# Mutating a helical minibinder against a bacterial GDP-mannose pyrophosphatase

The surface this binder covers on bacterial GDP-mannose pyrophosphatase consists mainly of a helix, the loop leading into it and a neighbouring strand. Acidic side chains and arginines surround an exposed leucine, and the 73-residue minibinder lays two helices across them. All structures here are computed, so every effect on binding is a prediction rather than a measurement.

Target sequence: MEVERVERSETVFAGRLLQVSRDHVLLADGRRAIREVAHHPGAVAILPIRDDGRIVFVRQYRYAVGKTLLEIPAGTREANEEPDACALRELEEETGYRAGRLRELIRFYVSPGWTDEELVVFVAEALSAGAAHPAGDERLHVVELAPEEAREALRTGSICDAKSVIALLGYFGWTLL

Starting binder: SKKEAFKEILKLLLLYLGSAKNRYVKEVKEIKKSKLSKKEKKKKIAEALTKFKNRAIGYMKVMGKRMKKVANQ

A model of the two together, with the target as the first chain:
Amino acid sequence: MEVERVERSETVFAGRLLQVSRDHVLLADGRRAIREVAHHPGAVAILPIRDDGRIVFVRQYRYAVGKTLLEIPAGTREANEEPDACALRELEEETGYRAGRLRELIRFYVSPGWTDEELVVFVAEALSAGAAHPAGDERLHVVELAPEEAREALRTGSICDAKSVIALLGYFGWTLL
Amino acid sequence: SKKEAFKEILKLLLLYLGSAKNRYVKEVKEIKKSKLSKKEKKKKIAEALTKFKNRAIGYMKVMGKRMKKVANQ
Repeated sequence: MEVERVERSETVFAGRLLQVSRDHVLLADGRRAIREVAHHPGAVAILPIRDDGRIVFVRQYRYAVGKTLLEIPAGTREANEEPDACALRELEEETGYRAGRLRELIRFYVSPGWTDEELVVFVAEALSAGAAHPAGDERLHVVELAPEEAREALRTGSICDAKSVIALLGYFGWTLL
Repeated sequence: SKKEAFKEILKLLLLYLGSAKNRYVKEVKEIKKSKLSKKEKKKKIAEALTKFKNRAIGYMKVMGKRMKKVANQ
């Protein structure tokens, strides 16, 4: 159960998204260590499934890797925003789709060796584009794939960000049975 | 039509609020059944209520934005 105890903590960076702390901790065996953590408010991702089974993705430029990736819709939680409300907001903002049904698929820490970011993946079903915002071409570049196309994209690495890979593997593995 | 769009937005809002209420009720029942102390149960029930309120606020913000878009068509 126990835990490294924080003896001293300092913020060494505070940006728009990330806050980095440097903590001096006491280990269970009495040794001292330094832990550097990038704090993140948390994120959601949405696996949107159309009634015909097609899966909705977006193309998104990712500055950190210098590439446009094919990803499921995703976004950062706002203050006091529960993950499911965040998922509804981000899905509509990025694609124009509204979910009639939303369920949590999986949640995970993205890289707990250095960040506390938790990501919650939802499956969104009973999609409608609504009268005010037809299917998503006005926000991000929306790409819709048949399930076999998404499986091929996984196999070839055309879909290669962690949340999209995890969502598809979970969805195909858990729904194929 | 604007009238039909508003009706659909309200229908979805009520559906999501009902789901959030049901999750809150279920969570409180599980906390009451647990082996936690009275103090811990009170804390966890207060946390569950806060989650429910934040979900409700979030749903209303999403649907409010949709209503504004429809009104501005």

The binder's first helix brings Tyr16 to the target's Leu88 and Ala99, while its second runs along the target from Glu82 to Glu93. Each candidate is compared with the parent sequence, the best design so far. Mutations always refer to the binder.

## Asn54Leu

Asn54Leu is a poorer predicted binder. In the parent, this second-helix asparagine only grazes the target's Asn80 and Glu82, and with leucine the binder cannot be placed reliably. A hydrophobic side chain may suit this polar rim badly, though such slight contacts explain little.

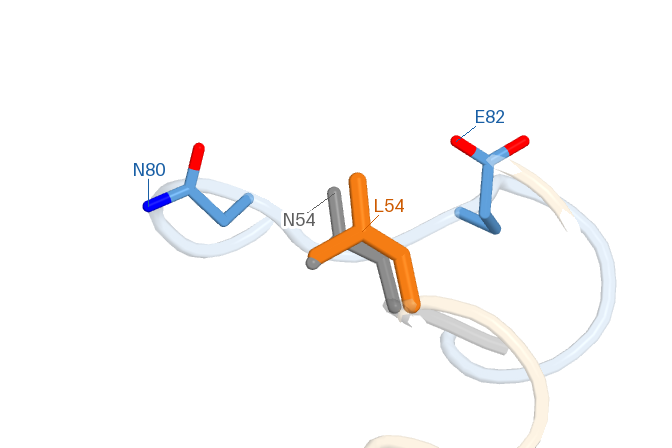
Asn54Leu beside target Asn80 and Glu82, with the old side chain gray, the new one orange and target residues blue. Dashes in these pictures mark polar contacts in a single prediction; the text counts only contacts that most of the models share.

## Arg55Leu

The predicted effect of Arg55Leu is negative. The arginine, also on the second helix, lies against the target's Glu82 and Asp84 and forms salt bridges with both. The candidate's pose is uncertain, but leucine has no charge to offer these carboxylates, which probably accounts for the loss.

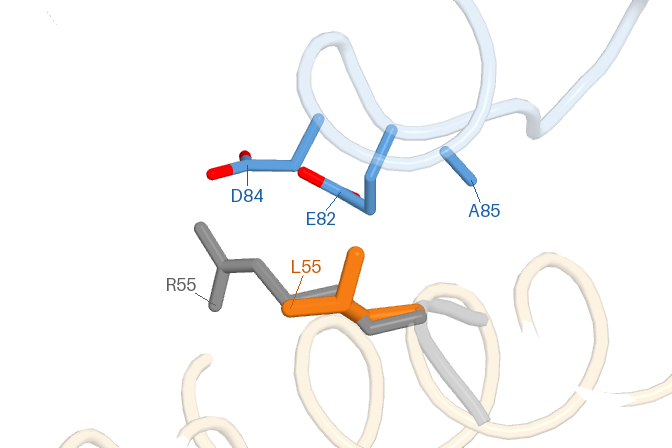
Arg55Leu with target Glu82, Asp84 and Ala85.

## Tyr16Val + Arg55Asn

Tyr16Val + Arg55Asn is predicted to weaken binding. Tyr16 rests on the target's Leu88 and hydrogen-bonds to the backbone of Ala99; valine is shorter and has no hydroxyl. Asparagine, for its part, cannot replace the salt bridges of Arg55. No dependable pose emerges, and either mutation could be responsible.

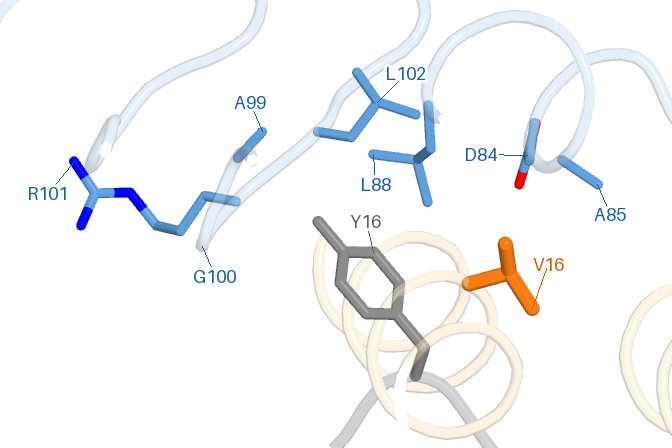
Tyr16Val near target Leu88 and the Ala99 to Leu102 stretch.

## Gly58Ser

With Gly58Ser, the modelled interface deteriorates. The glycine, on the second helix, just brushes the target's Ala85. The candidate's placement is doubtful, so I can only infer that the helices approach too closely here for even a small side chain.

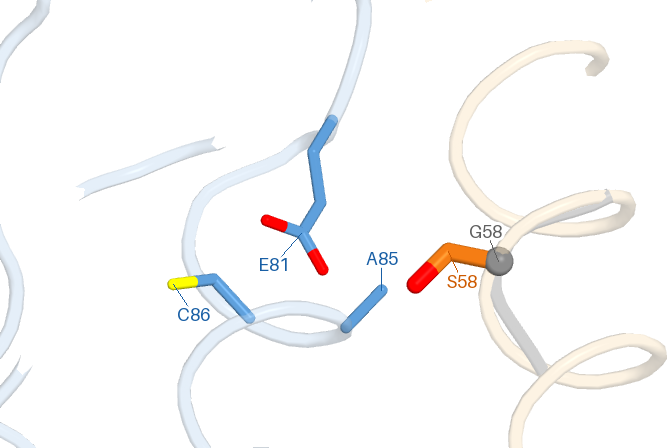
Gly58Ser, overlaid on the parent's pose, with target Glu81, Ala85 and Cys86.

## Tyr59Phe

Tyr59Phe is predicted to stabilize the complex. The tyrosine, midway along the second helix, covers the target's Asp84, Ala85 and Leu88 and hydrogen-bonds to Asp84. Phenylalanine gives up that bond and keeps the packing. The ring therefore seems to be what matters, and the hydroxyl may not repay the cost of leaving water. This becomes the parent sequence.

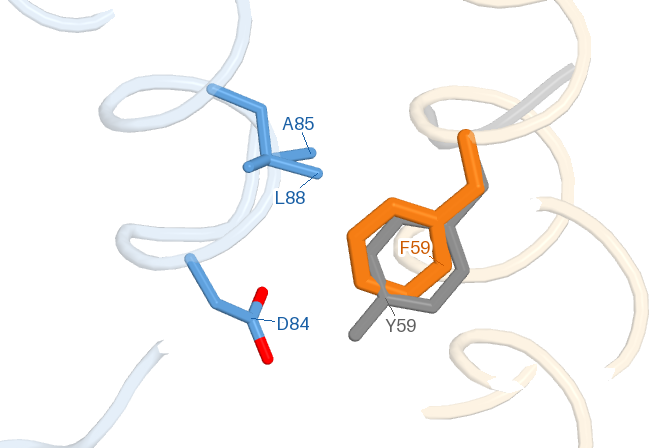
Tyr59Phe with target Asp84, Ala85 and Leu88.

## Gly58Leu + Lys65Gln

Gly58Leu + Lys65Gln is a far poorer predicted binder. In the current parent, Gly58 makes only glancing contact with the target's Ala85, as does Lys65 with Glu93. The candidate has no trustworthy pose. Crowding by leucine would agree with the serine result, but the loss of charge at position 65 may also contribute.

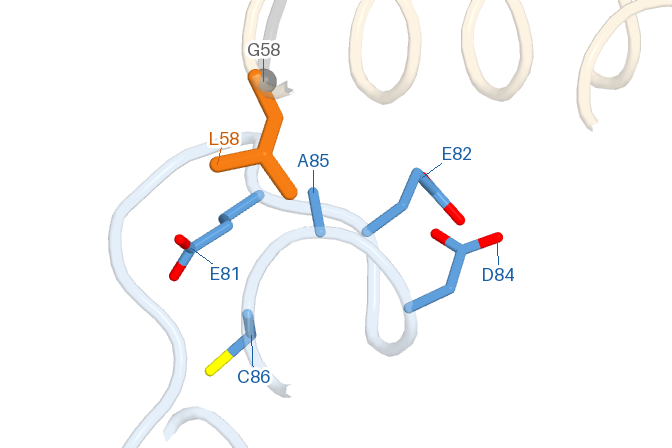
Gly58Leu, overlaid on the parent's pose, with target Glu82, Asp84 and Ala85.

## Tyr16Phe + Arg66Lys

The modelled interface deteriorates sharply with Tyr16Phe + Arg66Lys. Phenylalanine lacks the hydroxyl with which Tyr16 can bond to the target's Ala99 backbone. Arg66, late in the second helix, leans on the target's Glu92 and Arg98 and pairs with Glu92; lysine keeps the charge but loses the flat guanidinium group. The pose is unresolved, and the two effects cannot be separated.

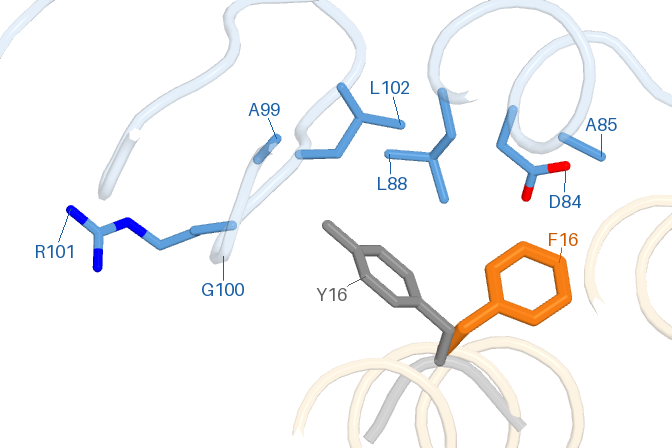
Tyr16Phe, overlaid on the parent's pose, with target Leu88, Ala99 and Leu102.

## Arg66Trp

Arg66Trp is a far better predicted binder. The arginine's salt bridge to the target's Glu92 comes with a like charge nearby, on Arg98. Tryptophan still lies against both residues, removes that repulsion and also reaches Leu88. Meanwhile, binder Lys69 takes over the salt bridge to Glu92, and binder Gln73 settles against the target's Ala131.

The likely reading is that a broad, neutral ring fits between these opposite charges and extends the hydrophobic contact, while a neighbour supplies the ion pair. The mutation is carried forward.

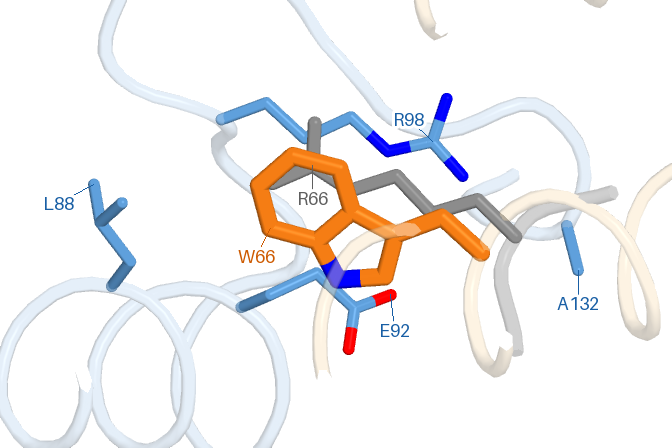
Arg66Trp with target Leu88, Glu92, Arg98 and Ala132.

## Arg55Glu + Gly58Asn

For Arg55Glu + Gly58Asn, the predicted effect is strongly negative. In this parent, Arg55 contacts the target's Glu82 and Asp84 and pairs with Asp84, so glutamate would put an acid among acids. Asparagine adds bulk where Gly58 skims the target's Ala85. Both are plausible causes, but neither is isolated and the binder's position is uncertain.

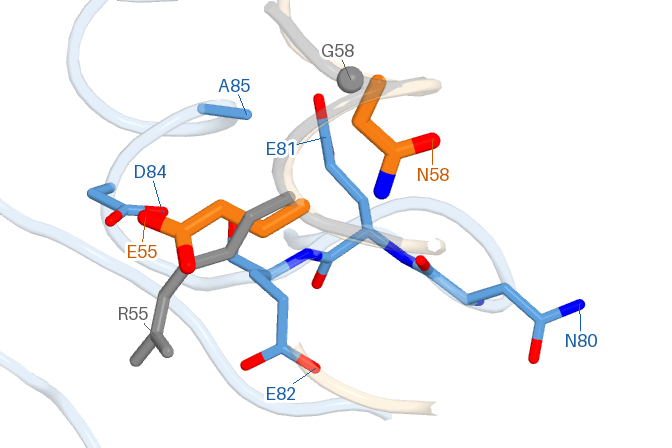
Arg55Glu + Gly58Asn, overlaid on the parent's pose, with target Glu82, Asp84 and Ala85.

## Val62Ala

Val62Ala is predicted to destabilize the complex severely. The valine sits between Phe59 and Trp66 on the same helical face, touching the target's Leu88 and Arg89. No reliable pose remains with alanine, but removing two methyl groups would presumably leave a gap in the middle of the interface.

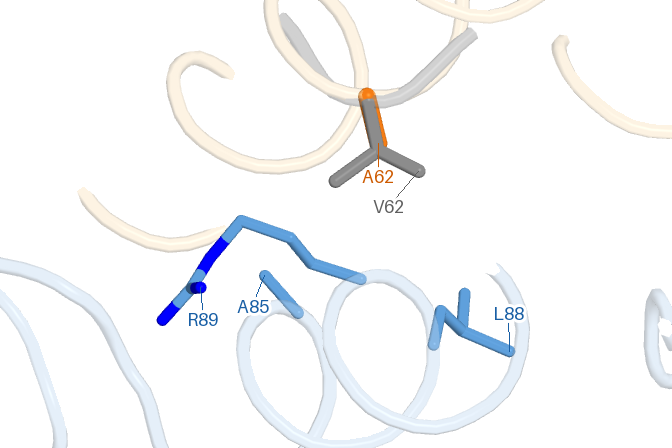
Val62Ala, overlaid on the parent's pose, with target Ala85, Leu88 and Arg89.

## Trp66Asn

Trp66Asn is predicted to weaken binding greatly. The indole spans the target's Leu88, Glu92 and Arg98, which a short, polar asparagine is unlikely to do. Although the candidate cannot be positioned with confidence, the result suggests that neutrality is not enough here and that a large surface is needed too.

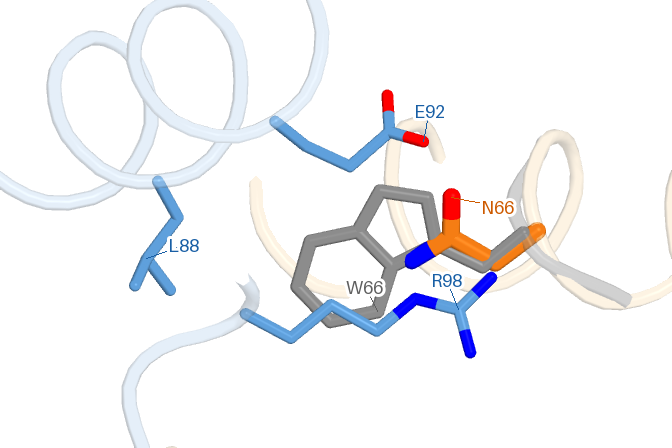
Trp66Asn, overlaid on the parent's pose, with target Leu88, Glu92 and Arg98.

## Arg55Tyr

Arg55Tyr makes a much poorer predicted binder. Tyrosine is large and can donate a hydrogen bond, but it cannot reproduce the arginine's salt bridge with the target's Asp84. Its actual contacts are unknown because the pose is unreliable. Every replacement tried here removes the positive charge, which seems to be what the target's Glu82 and Asp84 call for.

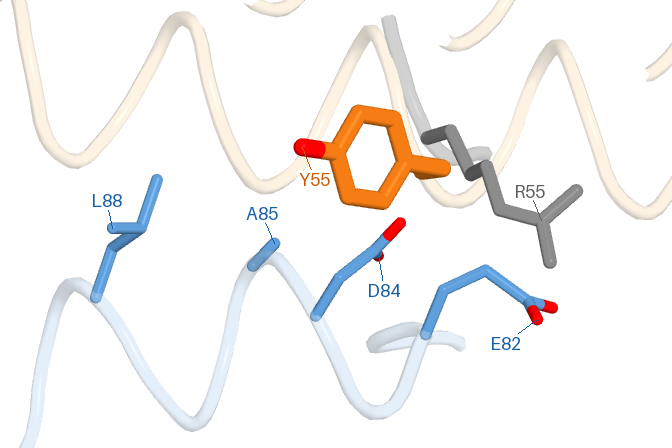
Arg55Tyr, overlaid on the parent's pose, with target Glu82, Asp84, Ala85 and Leu88.

## Ile9Arg

Ile9Arg is predicted to destabilize the complex. This first-helix isoleucine rests against the target's Arg98, and arginine keeps the contact while bringing two positive charges together. Binder Glu8 gains a salt bridge to Arg98 and a hydrogen bond to the target's Ser128, but binder Gln73 loses its packing with Ala131. The repulsion and that loss apparently outweigh the new bonds.

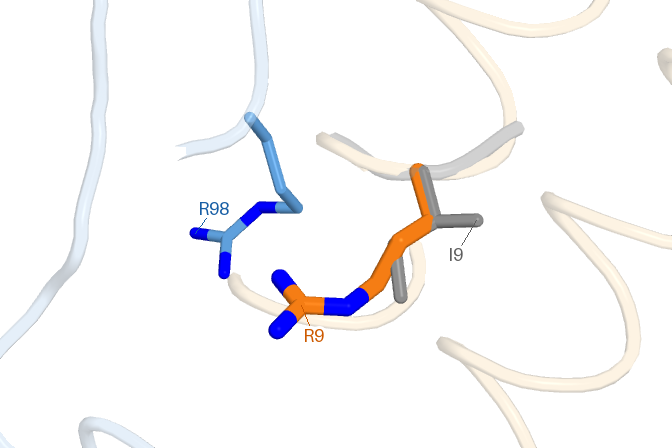
Ile9Arg beside target Arg98.

## Leu12Met

Leu12Met leaves predicted binding essentially unchanged. Both side chains reach from the first helix to the target's Gly100, and binder Tyr16 now touches that glycine as well. One medium-sized hydrophobic residue seems as good as the other, and the parent keeps leucine.

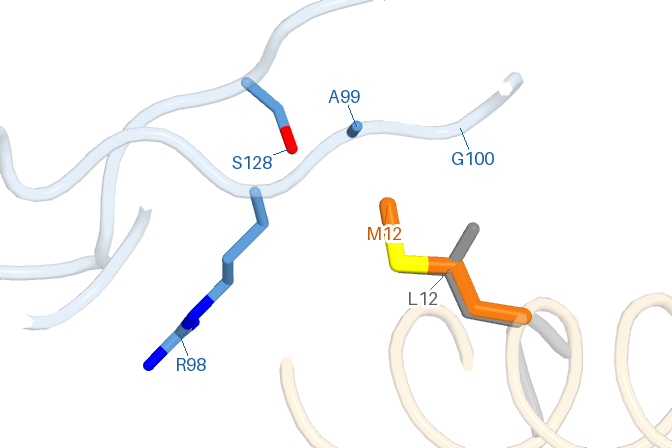
Leu12Met with target Arg98, Ala99, Gly100 and Ser128.

## Leu15Tyr + Lys51Arg

The modelled interface improves with Leu15Tyr + Lys51Arg. On the first helix, Leu15 only grazes the target's Gly100, and tyrosine lightly brushes both Gly100 and Arg101. On the second, arginine lies against the target's Glu82 as lysine does.

Elsewhere, binder Arg23 loses its salt bridge to Asp84 and ends up near the target's like-charged Arg107, while binder Gln73 no longer rests on Ala131. These contacts do not explain the gain, and neither mutation can be credited alone. Both enter the parent sequence.

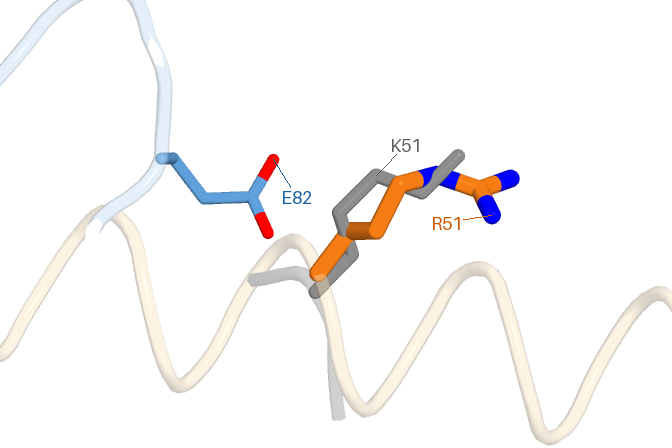
Lys51Arg beside target Glu82.

## Tyr16Arg

Tyr16Arg has a large negative predicted effect. In this parent, the tyrosine contacts the target's Leu88 and Leu102 while bonding to the Ala99 backbone. Arginine would bring a flexible, charged side chain to those leucines, and the model finds no convincing placement. Together with the valine and phenylalanine candidates, which each carry a second mutation, this suggests that both ring and hydroxyl are useful.

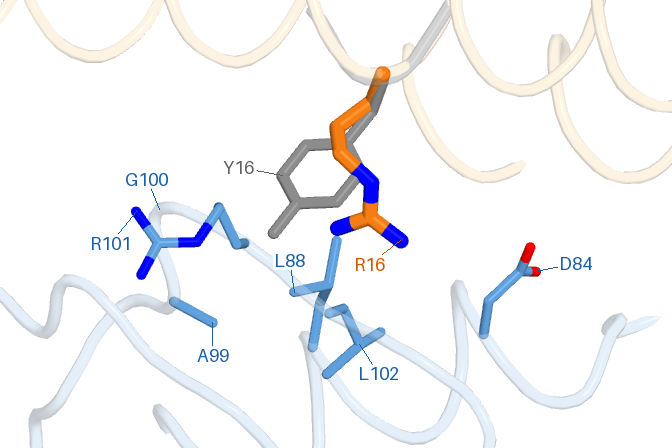
Tyr16Arg, overlaid on the parent's pose, with target Leu88, Ala99 and Leu102.

## Leu12His

Leu12His is predicted to weaken binding. Histidine still meets the target's Gly100, and binder Tyr16 gains contact there, but binder Trp66 loses touch with the target's Leu88. The Tyr16 contact also appears with methionine, so it is unlikely to be the cause. More probably, the rigid, polar ring disturbs packing that leucine and methionine can accommodate.

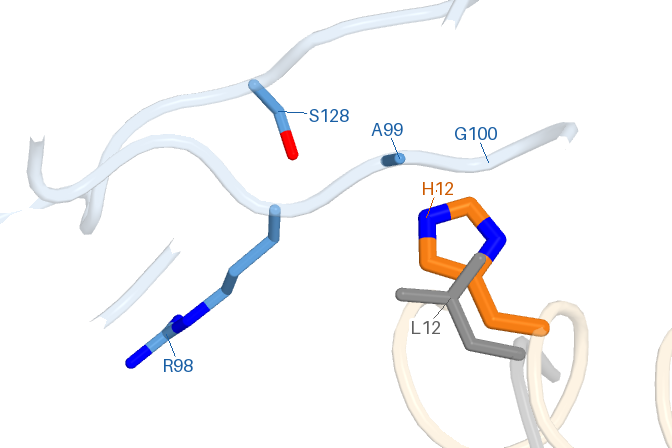
Leu12His with target Arg98, Ala99, Gly100 and Ser128.

## Tyr15Lys + Phe59Ser

Tyr15Lys + Phe59Ser is predicted to destabilize the complex markedly. Tyr15 has only marginal contact with the target's Gly100 and Arg101, whereas Phe59 covers Asp84, Ala85 and Leu88. Losing the latter ring is the likelier cause, but lysine near Arg101 could also hurt, and the pose is too uncertain to decide.

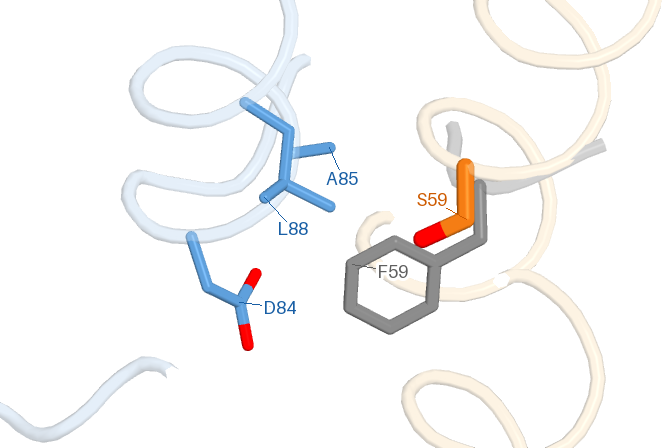
Phe59Ser, overlaid on the parent's pose, with target Asp84, Ala85 and Leu88.

## The resulting design

The best design overall carries Leu15Tyr + Lys51Arg + Tyr59Phe + Arg66Trp. It is a far better predicted binder than the start, and its interface is modelled with confidence.

Final binder: SKKEAFKEILKLLLYYLGSAKNRYVKEVKEIKKSKLSKKEKKKKIAEALTRFKNRAIGFMKVMGKWMKKVANQ

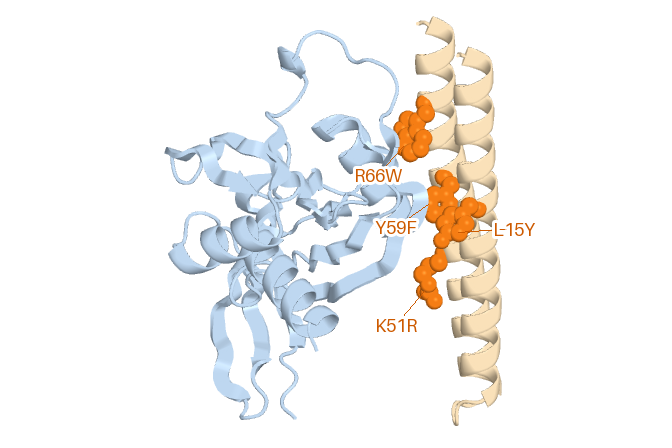
The whole final complex, with the target pale blue, the binder pale orange and side chains that differ from the start as orange spheres.

## What this target wants from a binder

The predictions favor a hydrophobic cluster around the target's Leu88, built from binder Tyr16, Phe59, Val62 and Trp66. Position 16 suits a ring whose hydroxyl can reach the target's Ala99 backbone, whereas position 59 does better with a plain ring. Position 62 needs more bulk than alanine, and position 66 a broad, neutral aromatic. At the edge, leucine or methionine at position 12 covers the target's Gly100.

Positive charge is favored opposite the target's acids, with binder Arg55 at Glu82 and Asp84, and binder Lys69 at Glu92. Binder Tyr15 and Arg51 are supported only as a pair.

The models argue against positive charge beside the target's Arg98, removing the charge at binder position 55, adding a side chain at 58, or placing leucine at 54 or histidine at 12. Above all, they favor keeping the cluster over Leu88 well filled.